# Fitting a nanobody to a transporter-associated domain

How can a binder cover nonpolar side chains while also satisfying the charges and exposed backbone around them? This site, on a transporter-associated domain-containing protein from Bacteroidota, mixes all three across a short helix, nearby loops and a strand. Every structure and outcome here is a model's prediction, and none comes from an experiment.

Target sequence: MEEIIGDIKDEFDDEESGNKKIDDFTYIFEGKTMINDVCKAMALPTDTFETTRGDSDSLAGLVLEIAGKFPLVNEEVIAGDFTFVPLEINKNRLDKIRVVIREKETAA

Starting nanobody: QVQLVESGGGLVQAGGSLRLSCAASGSTSGIFIMGWYRQAPGKQRELVAAITIGGKLNYGDFVKGRFTISRGNAKNTVYLQMNSLSVEDTAVYYCAAVQRGGGGLYQQYWGQGTQVTVSS

Structure prediction before any mutation:
């Protein structure tokens, strides 16, 4: 697997919106991003989060459903192979969330 | 447009019990998490307890079975039963609610807080 570091402008990266692919296992999304769009961006089946999303439509809603509370900045929220980390909380909203596909630390 | 009103705070002796109540009013449709946080002087606000509309519970580690969160029948009211209180529980206790907002955004609301003081 090729290591891609510092690639700010691929077909997903949009610095103005704050959505960004960090590497094959790590993405940053705005919290309002729809779950289906998260799945599309990460090349995941659209039903990837069906068992955990409840009635949620957005990434922020998904994270809240998994956590069962409003998480703190940098608090890891784990579901299966995925870790969600709130990076920015503005006006009591989850504005930016890191999504990590859990793998071995050296598997890149 | 969600208002949260806490009640039931006050002064209590160590080892005693206290019951907090919180009622949500205003545009309450879409509230799906309610809970309690606390903040002591010089400390960061921390989770005490949260309950989802589906009944999932979260407690802060310091609770250690002493506190119980519950919902009222209308699901826009939550209670916090606090037993075996100690001086370390002295804090302002804030009600919180999470509501689905427009555009895929979710919003947390805070009450004004109610003081709990535990005397030795």
């Amino acid at each position: 697997m090729e290591e891609i570091i510092g690639d700010i402008k691929d077909e997903f990266d949009d610095e103005e919106s704050g959505n960004k692919k960090i590497d094959d296992f790590t993405y940053i999304f705005e919290g309002k991003t729809m779950i289906n769009d998260v799945c599309k961006a990460m090349a995941l089946p659209t039903d990837t989060f069906e068992t955990t999303r409840g009635d949620s439509d957005s990434l922020a809603g998904l994270v809240l459903e998994i956590a069962g509370k409003f998480p703190l900045v940098n608090e890891e929220v784990i579901a299966g192979d995925f870790t969600f980390v709130p990076l920015e909380i503005n006006k009591n909203r989850l504005d930016k969330i890191r999504v990590v596909i859990r793998e071995k630390e050296t598997a890149a | 447009q969600v208002q949260l009103v806490e009640s039931g705070g006050g002064l209590v002796q160590a080892g005693g019990s206290l019951r907090l109540s919180c009622a949500a009013s205003g545009s309450t449709s879409g509230i799906f998490i309610m809970g309690w946080y606390r903040q002591a002087p010089g400390k960061q606000r921390e989770l005490v307890a949260a309950i989802t509309i589906g009944g999932k519970l979260n407690y802060g580690d310091f609770v250690k079975g002493r506190f119980t969160i519950s919902r009222g029948n209308a699901k826009n009211t939550v209670y916090l039963q606090m037993n075996s209180l100690s001086v370390e529980d002295t804090a302002v206790y804030y009600c919180a609610a999470v509501q689905r907002g427009g555009g895929g955004l979710y919003q947390q609301y805070w009450g004004q807080g109610t003081q709990v003081t535990v005397s030795s």

Residues are numbered sequentially along each chain, without an antibody numbering scheme. At the start, the binder's CDR1 and CDR2 loops meet the target's helix and following loop, from Leu64 to Lys69. CDR3 touches the same helix and extends to target Phe70, Asn92 and Arg93.

Each variant is made from the running best and compared with it. Its mutations, all in the binder, carry forward only where stated.

## Across the binding loops

What happens when phenylalanine 32 to leucine in CDR1, threonine 52 to methionine in CDR2 and leucine 105 to glutamate in CDR3 are combined?

Prediction: The trio brings a predicted gain and becomes the running best. Leu32 keeps phenylalanine's contact with target Leu64 but loses Glu65, which Met52 now reaches in addition to Gly68. Glu105 still lies against target Arg93, adding a salt bridge to it and contact with Lys32, despite the like-charged Asp95 nearby. Elsewhere, binder Val98 reaches target Leu64, and binder Arg100 loses its salt bridge to target Glu65. No mutation can be credited individually.

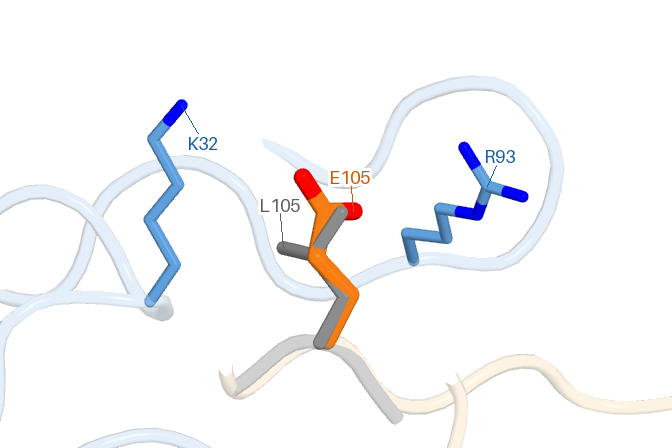
Leucine 105 to glutamate beside target Lys32 and Arg93, with the old side chain gray, the new one orange and target residues blue. These views use one predicted model apiece and draw its polar contacts as dashes; the text follows the consensus of the predictions, so the two can differ.

How does tyrosine 106 to glycine in CDR3 fare?

Prediction: Predicted affinity falls steeply. Tyr106 rests on Ala60, Gly61 and Leu64 of the target helix, whereas the glycine variant cannot be placed reliably. The small alanine and glycine probably leave a shallow surface that a ring can cover.

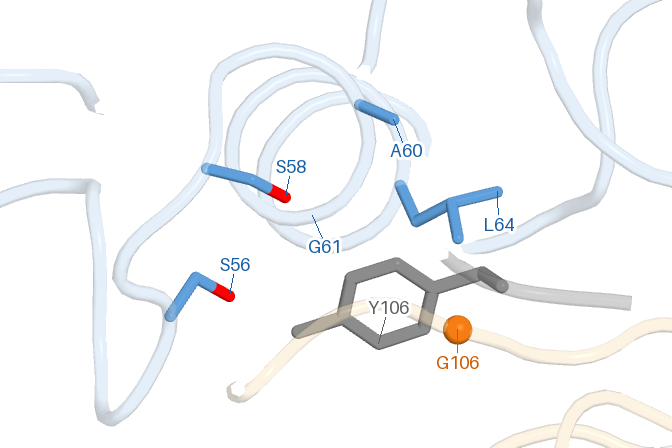
Tyrosine 106 to glycine, with target Ala60, Gly61 and Leu64.

What follows from methionine 52 to tyrosine in CDR2, with glutamate 105 to threonine and tyrosine 106 to arginine in CDR3?

Prediction: The combination is predicted to be severely damaging. The original residues touch the target's helix, Gly68, Lys32 and Arg93, but no dependable arrangement emerges for their replacements. A charge over the nonpolar helix surface may be costly, though any of the mutations could contribute.

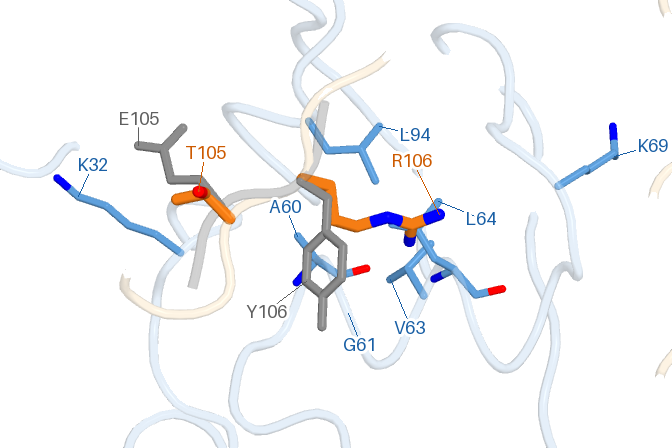
Tyrosine 106 to arginine and glutamate 105 to threonine, overlaid on the earlier design's pose near target Lys32, Ala60, Gly61 and Leu64.

What does glycine 103 to valine do in CDR3?

Prediction: It is predicted to diminish binding. Glycine grazes target Lys32 and Met34, and valine only Lys32. Binder Ile33 and Val98 lose contact with target Leu64, and binder Gly104 loses its backbone hydrogen bond to target Ser58. Branching close to the backbone may distort the loop.

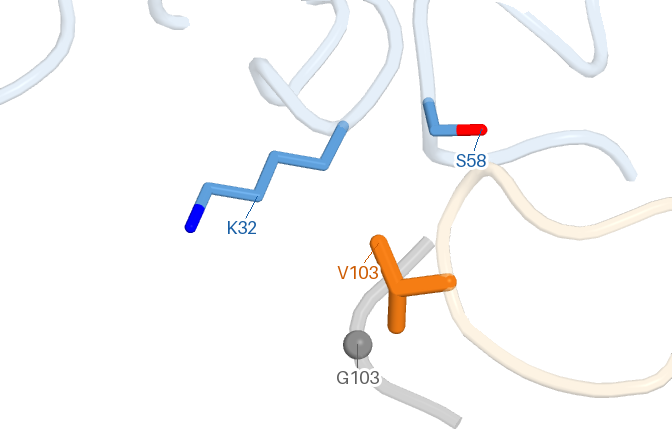
Glycine 103 to valine, with target Lys32 and Ser58.

How does the design respond to lysine 56 to arginine in CDR2?

Prediction: Predicted affinity rises, and Arg56 is kept. Both residues hydrogen-bond to the backbone of target Glu65 and Ile66, so the contacts do not explain the difference. Arginine's broad, positive tip may better suit the carbonyls exposed at the helix end.

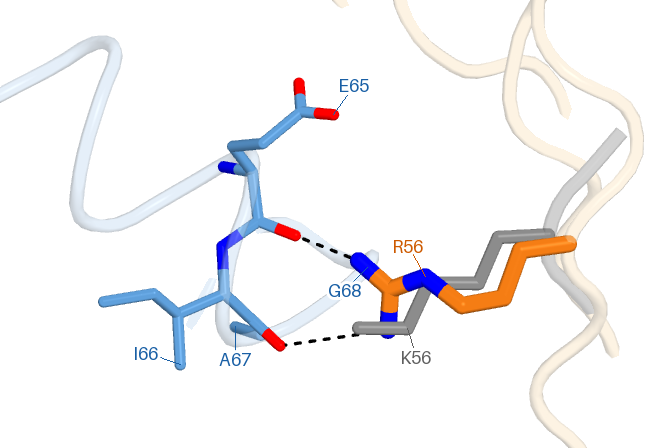
Lysine 56 to arginine, with target Glu65 through Gly68.

## CDR3 between the helix and the strand

What comes of combining tyrosine 106 to tryptophan, glutamine 107 to phenylalanine and glutamine 108 to leucine?

Prediction: The result is a large predicted loss. Trp106 touches the same helix residues as tyrosine. Leu108 retains contact with target Phe70 and backbone pairing with Asn92, which it engages further. Phe107, however, only brushes target Asn92 and gives up glutamine's packing and hydrogen bond with Arg93. That lost polar partnership is a plausible cause, but is not isolated here.

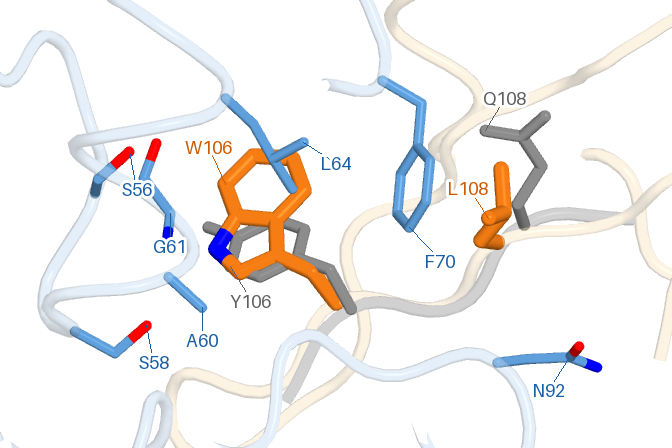
Tyrosine 106 to tryptophan and glutamine 108 to leucine, with target Ala60, Gly61, Leu64, Phe70 and Asn92.

What is the effect of glutamine 107 to glutamate?

Prediction: This mutation is predicted to boost binding and joins the running best. Packing against target Asn92 and Arg93 persists, while the hydrogen bond to Arg93 becomes a salt bridge. Glutamate's oxygens probably make good partners for arginine, though this does not establish that a charge is required.

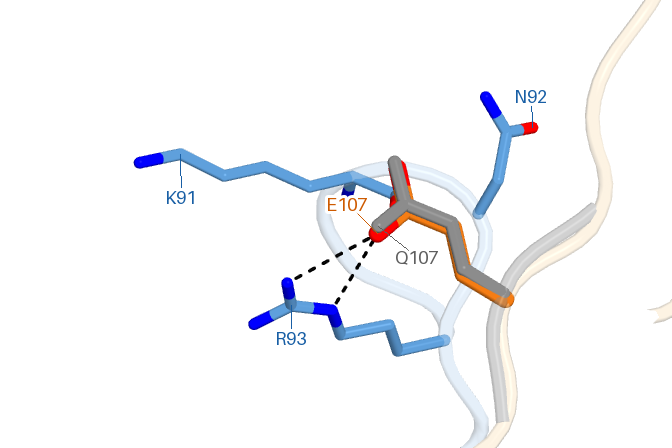
Glutamine 107 to glutamate, with target Lys91, Asn92 and Arg93.

Where does tyrosine 106 to phenylalanine lead?

Prediction: It leads to a predicted loss. Either ring covers target Ala60, Gly61 and Leu64, leaving the contacts without an explanation. The hydroxyl is the sole difference, so it may suit the polar edge of this patch.

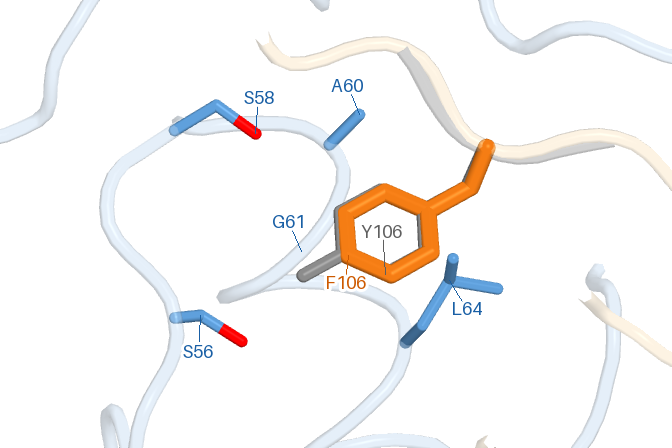
Tyrosine 106 to phenylalanine, with target Ser56, Ser58, Ala60, Gly61 and Leu64.

## CDR1 and CDR2 at the helix end

How does isoleucine 33 to asparagine in CDR1 fare?

Prediction: It is predicted to diminish binding sharply. Isoleucine's packing against target Gly68 and Lys69 gives way to a hydrogen bond with the Gly68 backbone, and binder Gln108 adds a backbone hydrogen bond to target Asn92. These bonds apparently cannot repay the lost nonpolar contact and the cost of removing water from an amide.

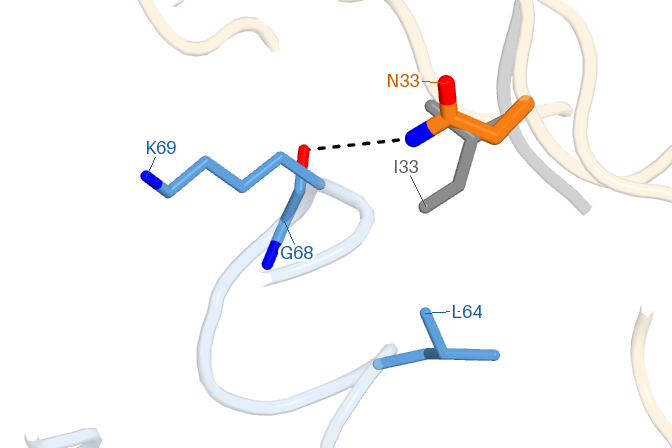
Isoleucine 33 to asparagine, with target Leu64, Gly68 and Lys69.

What about arginine 56 to threonine in CDR2?

Prediction: Predicted affinity falls. Arginine hydrogen-bonds to the backbone of target Glu65, while threonine makes no consistent contact and is probably too short to reach.

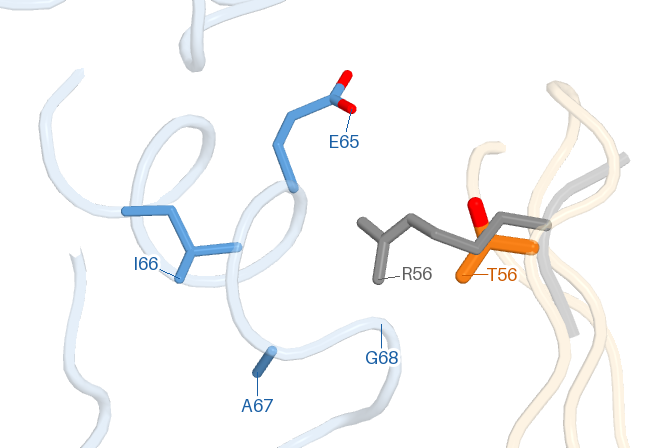
Arginine 56 to threonine, with target Glu65 through Gly68.

## The strand and its surroundings

What does glutamine 108 to alanine do in CDR3?

Prediction: It is predicted to be tolerated, leaving the running best unchanged. Alanine preserves contact with target Phe70 and backbone pairing with Asn92, suggesting that glutamine's amide contributes little. Binder Tyr37 and Arg100 also gain hydrogen bonds to the target backbone, at Phe70 and Asp55 respectively.

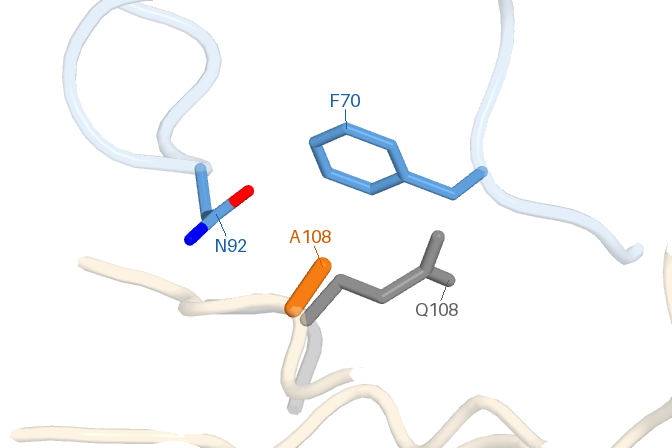
Glutamine 108 to alanine, with target Phe70 and Asn92.

How does glutamate 107 to aspartate compare?

Prediction: Predicted affinity holds about level, and Glu107 stays. The shorter acid loses packing against target Asn92 but keeps its contact and salt bridge with Arg93, which seems to be the more important partner.

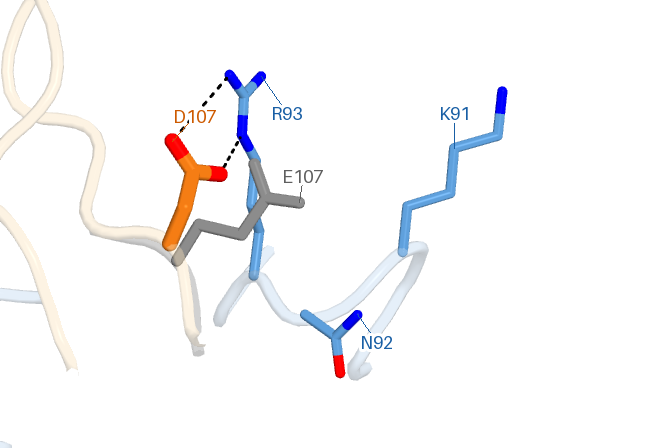
Glutamate 107 to aspartate, with target Lys91, Asn92 and Arg93.

What follows from glutamine 108 to arginine?

Prediction: The mutation is predicted to be advantageous and is carried forward. Arg108 keeps the contact with target Phe70 and backbone pairing with Asn92, adding packing and a side-chain hydrogen bond to Asn92. Binder framework residue Trp110 also bonds to that asparagine, while binder Ile33 loses contact with target Gly68. Fuller engagement of Asn92 by hydrogen-bond donors may explain the gain.

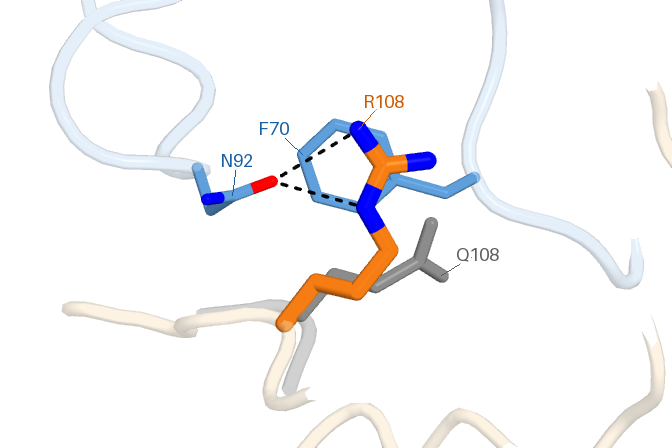
Glutamine 108 to arginine, with target Phe70 and Asn92.

What happens when leucine 32 to tyrosine in CDR1 accompanies tyrosine 106 to tryptophan and glutamate 107 to threonine in CDR3?

Prediction: A large predicted loss follows. Tyr32 trades packing on target Leu64 for a hydrogen bond to Glu65. Trp106 keeps the helix contacts, while Thr107 leaves target Asn92 and replaces the Arg93 salt bridge with a hydrogen bond. Binder Ile33 and Val98 lose target Leu64, binder Glu105 loses target Lys32, and binder Tyr37 gains a bond to the target's Phe70 backbone. The bulkier rings may disrupt packing around Leu64, but their effects cannot be separated.

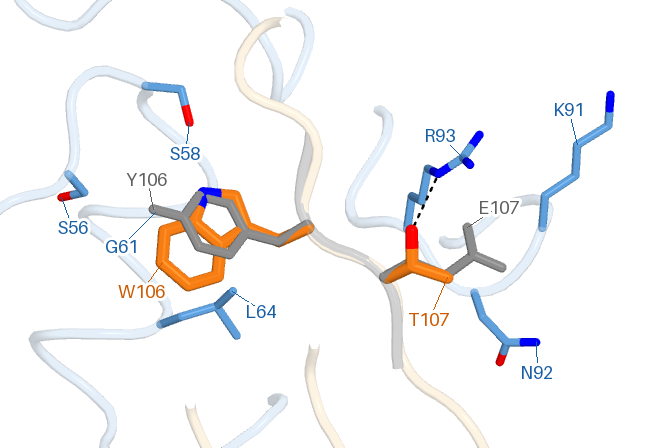
Tyrosine 106 to tryptophan and glutamate 107 to threonine, with target Gly61, Leu64, Asn92 and Arg93.

## CDR3 along the polar rim

What is the effect of glycine 104 to glutamine?

Prediction: There is no clear predicted gain or loss, so glycine remains. Gln104 keeps the backbone hydrogen bond to target Ser58, touches Met34 and Asp57, and bonds to the Asp57 backbone. Binder Tyr106 gains a hydrogen bond to target Ser56 but loses Ala60, and binder Glu105 no longer sits near target Asp95. The benefits may be offset by lost packing or the cost of ordering a flexible side chain.

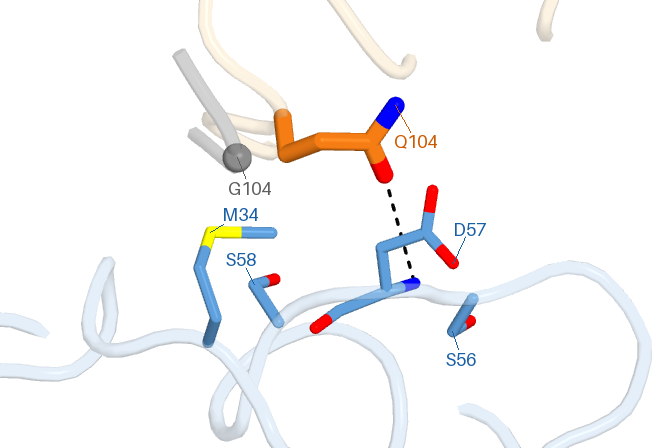
Glycine 104 to glutamine, with target Met34, Ser56, Asp57 and Ser58.

How does glycine 103 to lysine fare?

Prediction: It is predicted to be tolerated but is not kept. Lysine, like glycine, only grazes target Lys32, and it also brushes Met34. Valine's earlier penalty therefore seems more a matter of shape than size.

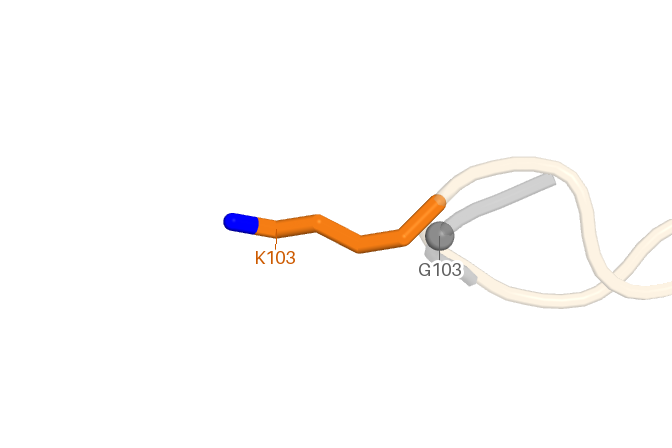
Glycine 103 to lysine, with no target residue near enough to be drawn.

What does glutamate 107 to threonine do on its own?

Prediction: Predicted affinity is essentially unchanged, and Glu107 stays. Threonine loses contact with target Asn92 but still lies against Arg93, with a hydrogen bond replacing the salt bridge. Negative charge thus appears optional, and this mutation alone does not account for the loss in the earlier variant containing it.

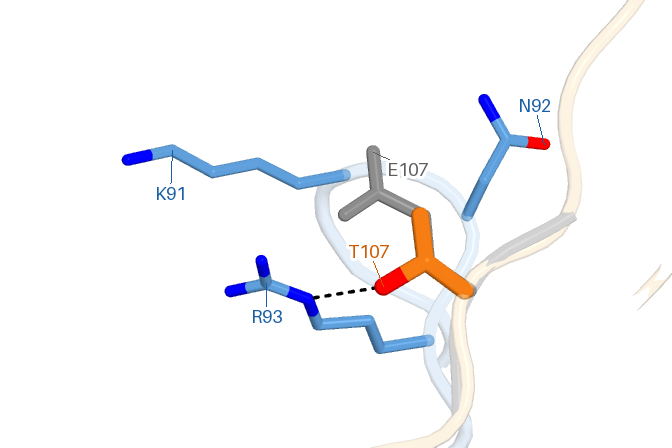
Glutamate 107 to threonine, with target Lys91, Asn92 and Arg93.

Where does glutamate 107 to tyrosine lead?

Prediction: It is predicted to be highly damaging. Tyrosine touches target Arg93 but loses the salt bridge and the packing against Asn92. Binder Leu32 and Trp110 lose target Leu64 and Asn92 respectively, although binder Glu105 also escapes target Asp95. A bulky ring here probably shifts the wider interface.

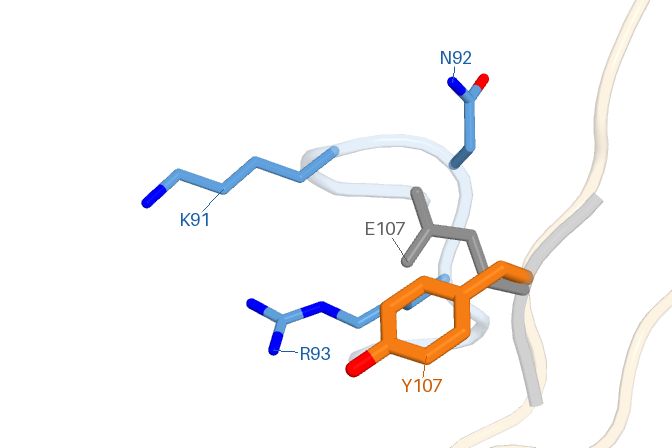
Glutamate 107 to tyrosine, with target Lys91, Asn92 and Arg93.

## The whole interface

The overall best design carries phenylalanine 32 to leucine, threonine 52 to methionine, lysine 56 to arginine, leucine 105 to glutamate, glutamine 107 to glutamate and glutamine 108 to arginine. It shows a large predicted gain over the start, with a confidently modelled interface.

Final nanobody: QVQLVESGGGLVQAGGSLRLSCAASGSTSGILIMGWYRQAPGKQRELVAAIMIGGRLNYGDFVKGRFTISRGNAKNTVYLQMNSLSVEDTAVYYCAAVQRGGGGEYERYWGQGTQVTVSS

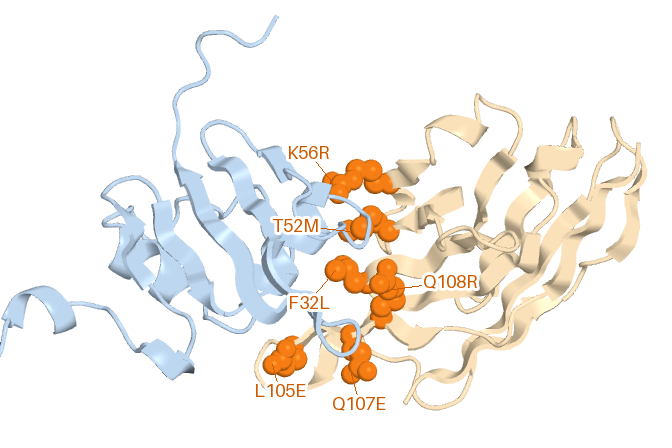
The final complex, with the target pale blue, the binder pale orange and side chains that differ from the start as orange spheres.

The predictions favor a binder that covers the target's helix around Leu64, with tyrosine at binder position 106 and nonpolar isoleucine at 33, alongside Leu32 and Val98. Binder Leu32, Met52 and Glu105 are supported only as a group.

Around that patch, they favor arginine at binder position 56 to reach the backbone at the helix end, and arginine at 108 to supplement backbone pairing with target Asn92. Binder position 107 calls for a modestly sized polar partner for target Arg93, with glutamate, aspartate and threonine faring similarly. Glycine suffices at binder positions 103 and 104.

The predictions argue against asparagine at binder position 33, threonine at 56, valine at 103, aromatic rings at 107 and every tested replacement of Tyr106, although tryptophan and arginine appear there only alongside other mutations.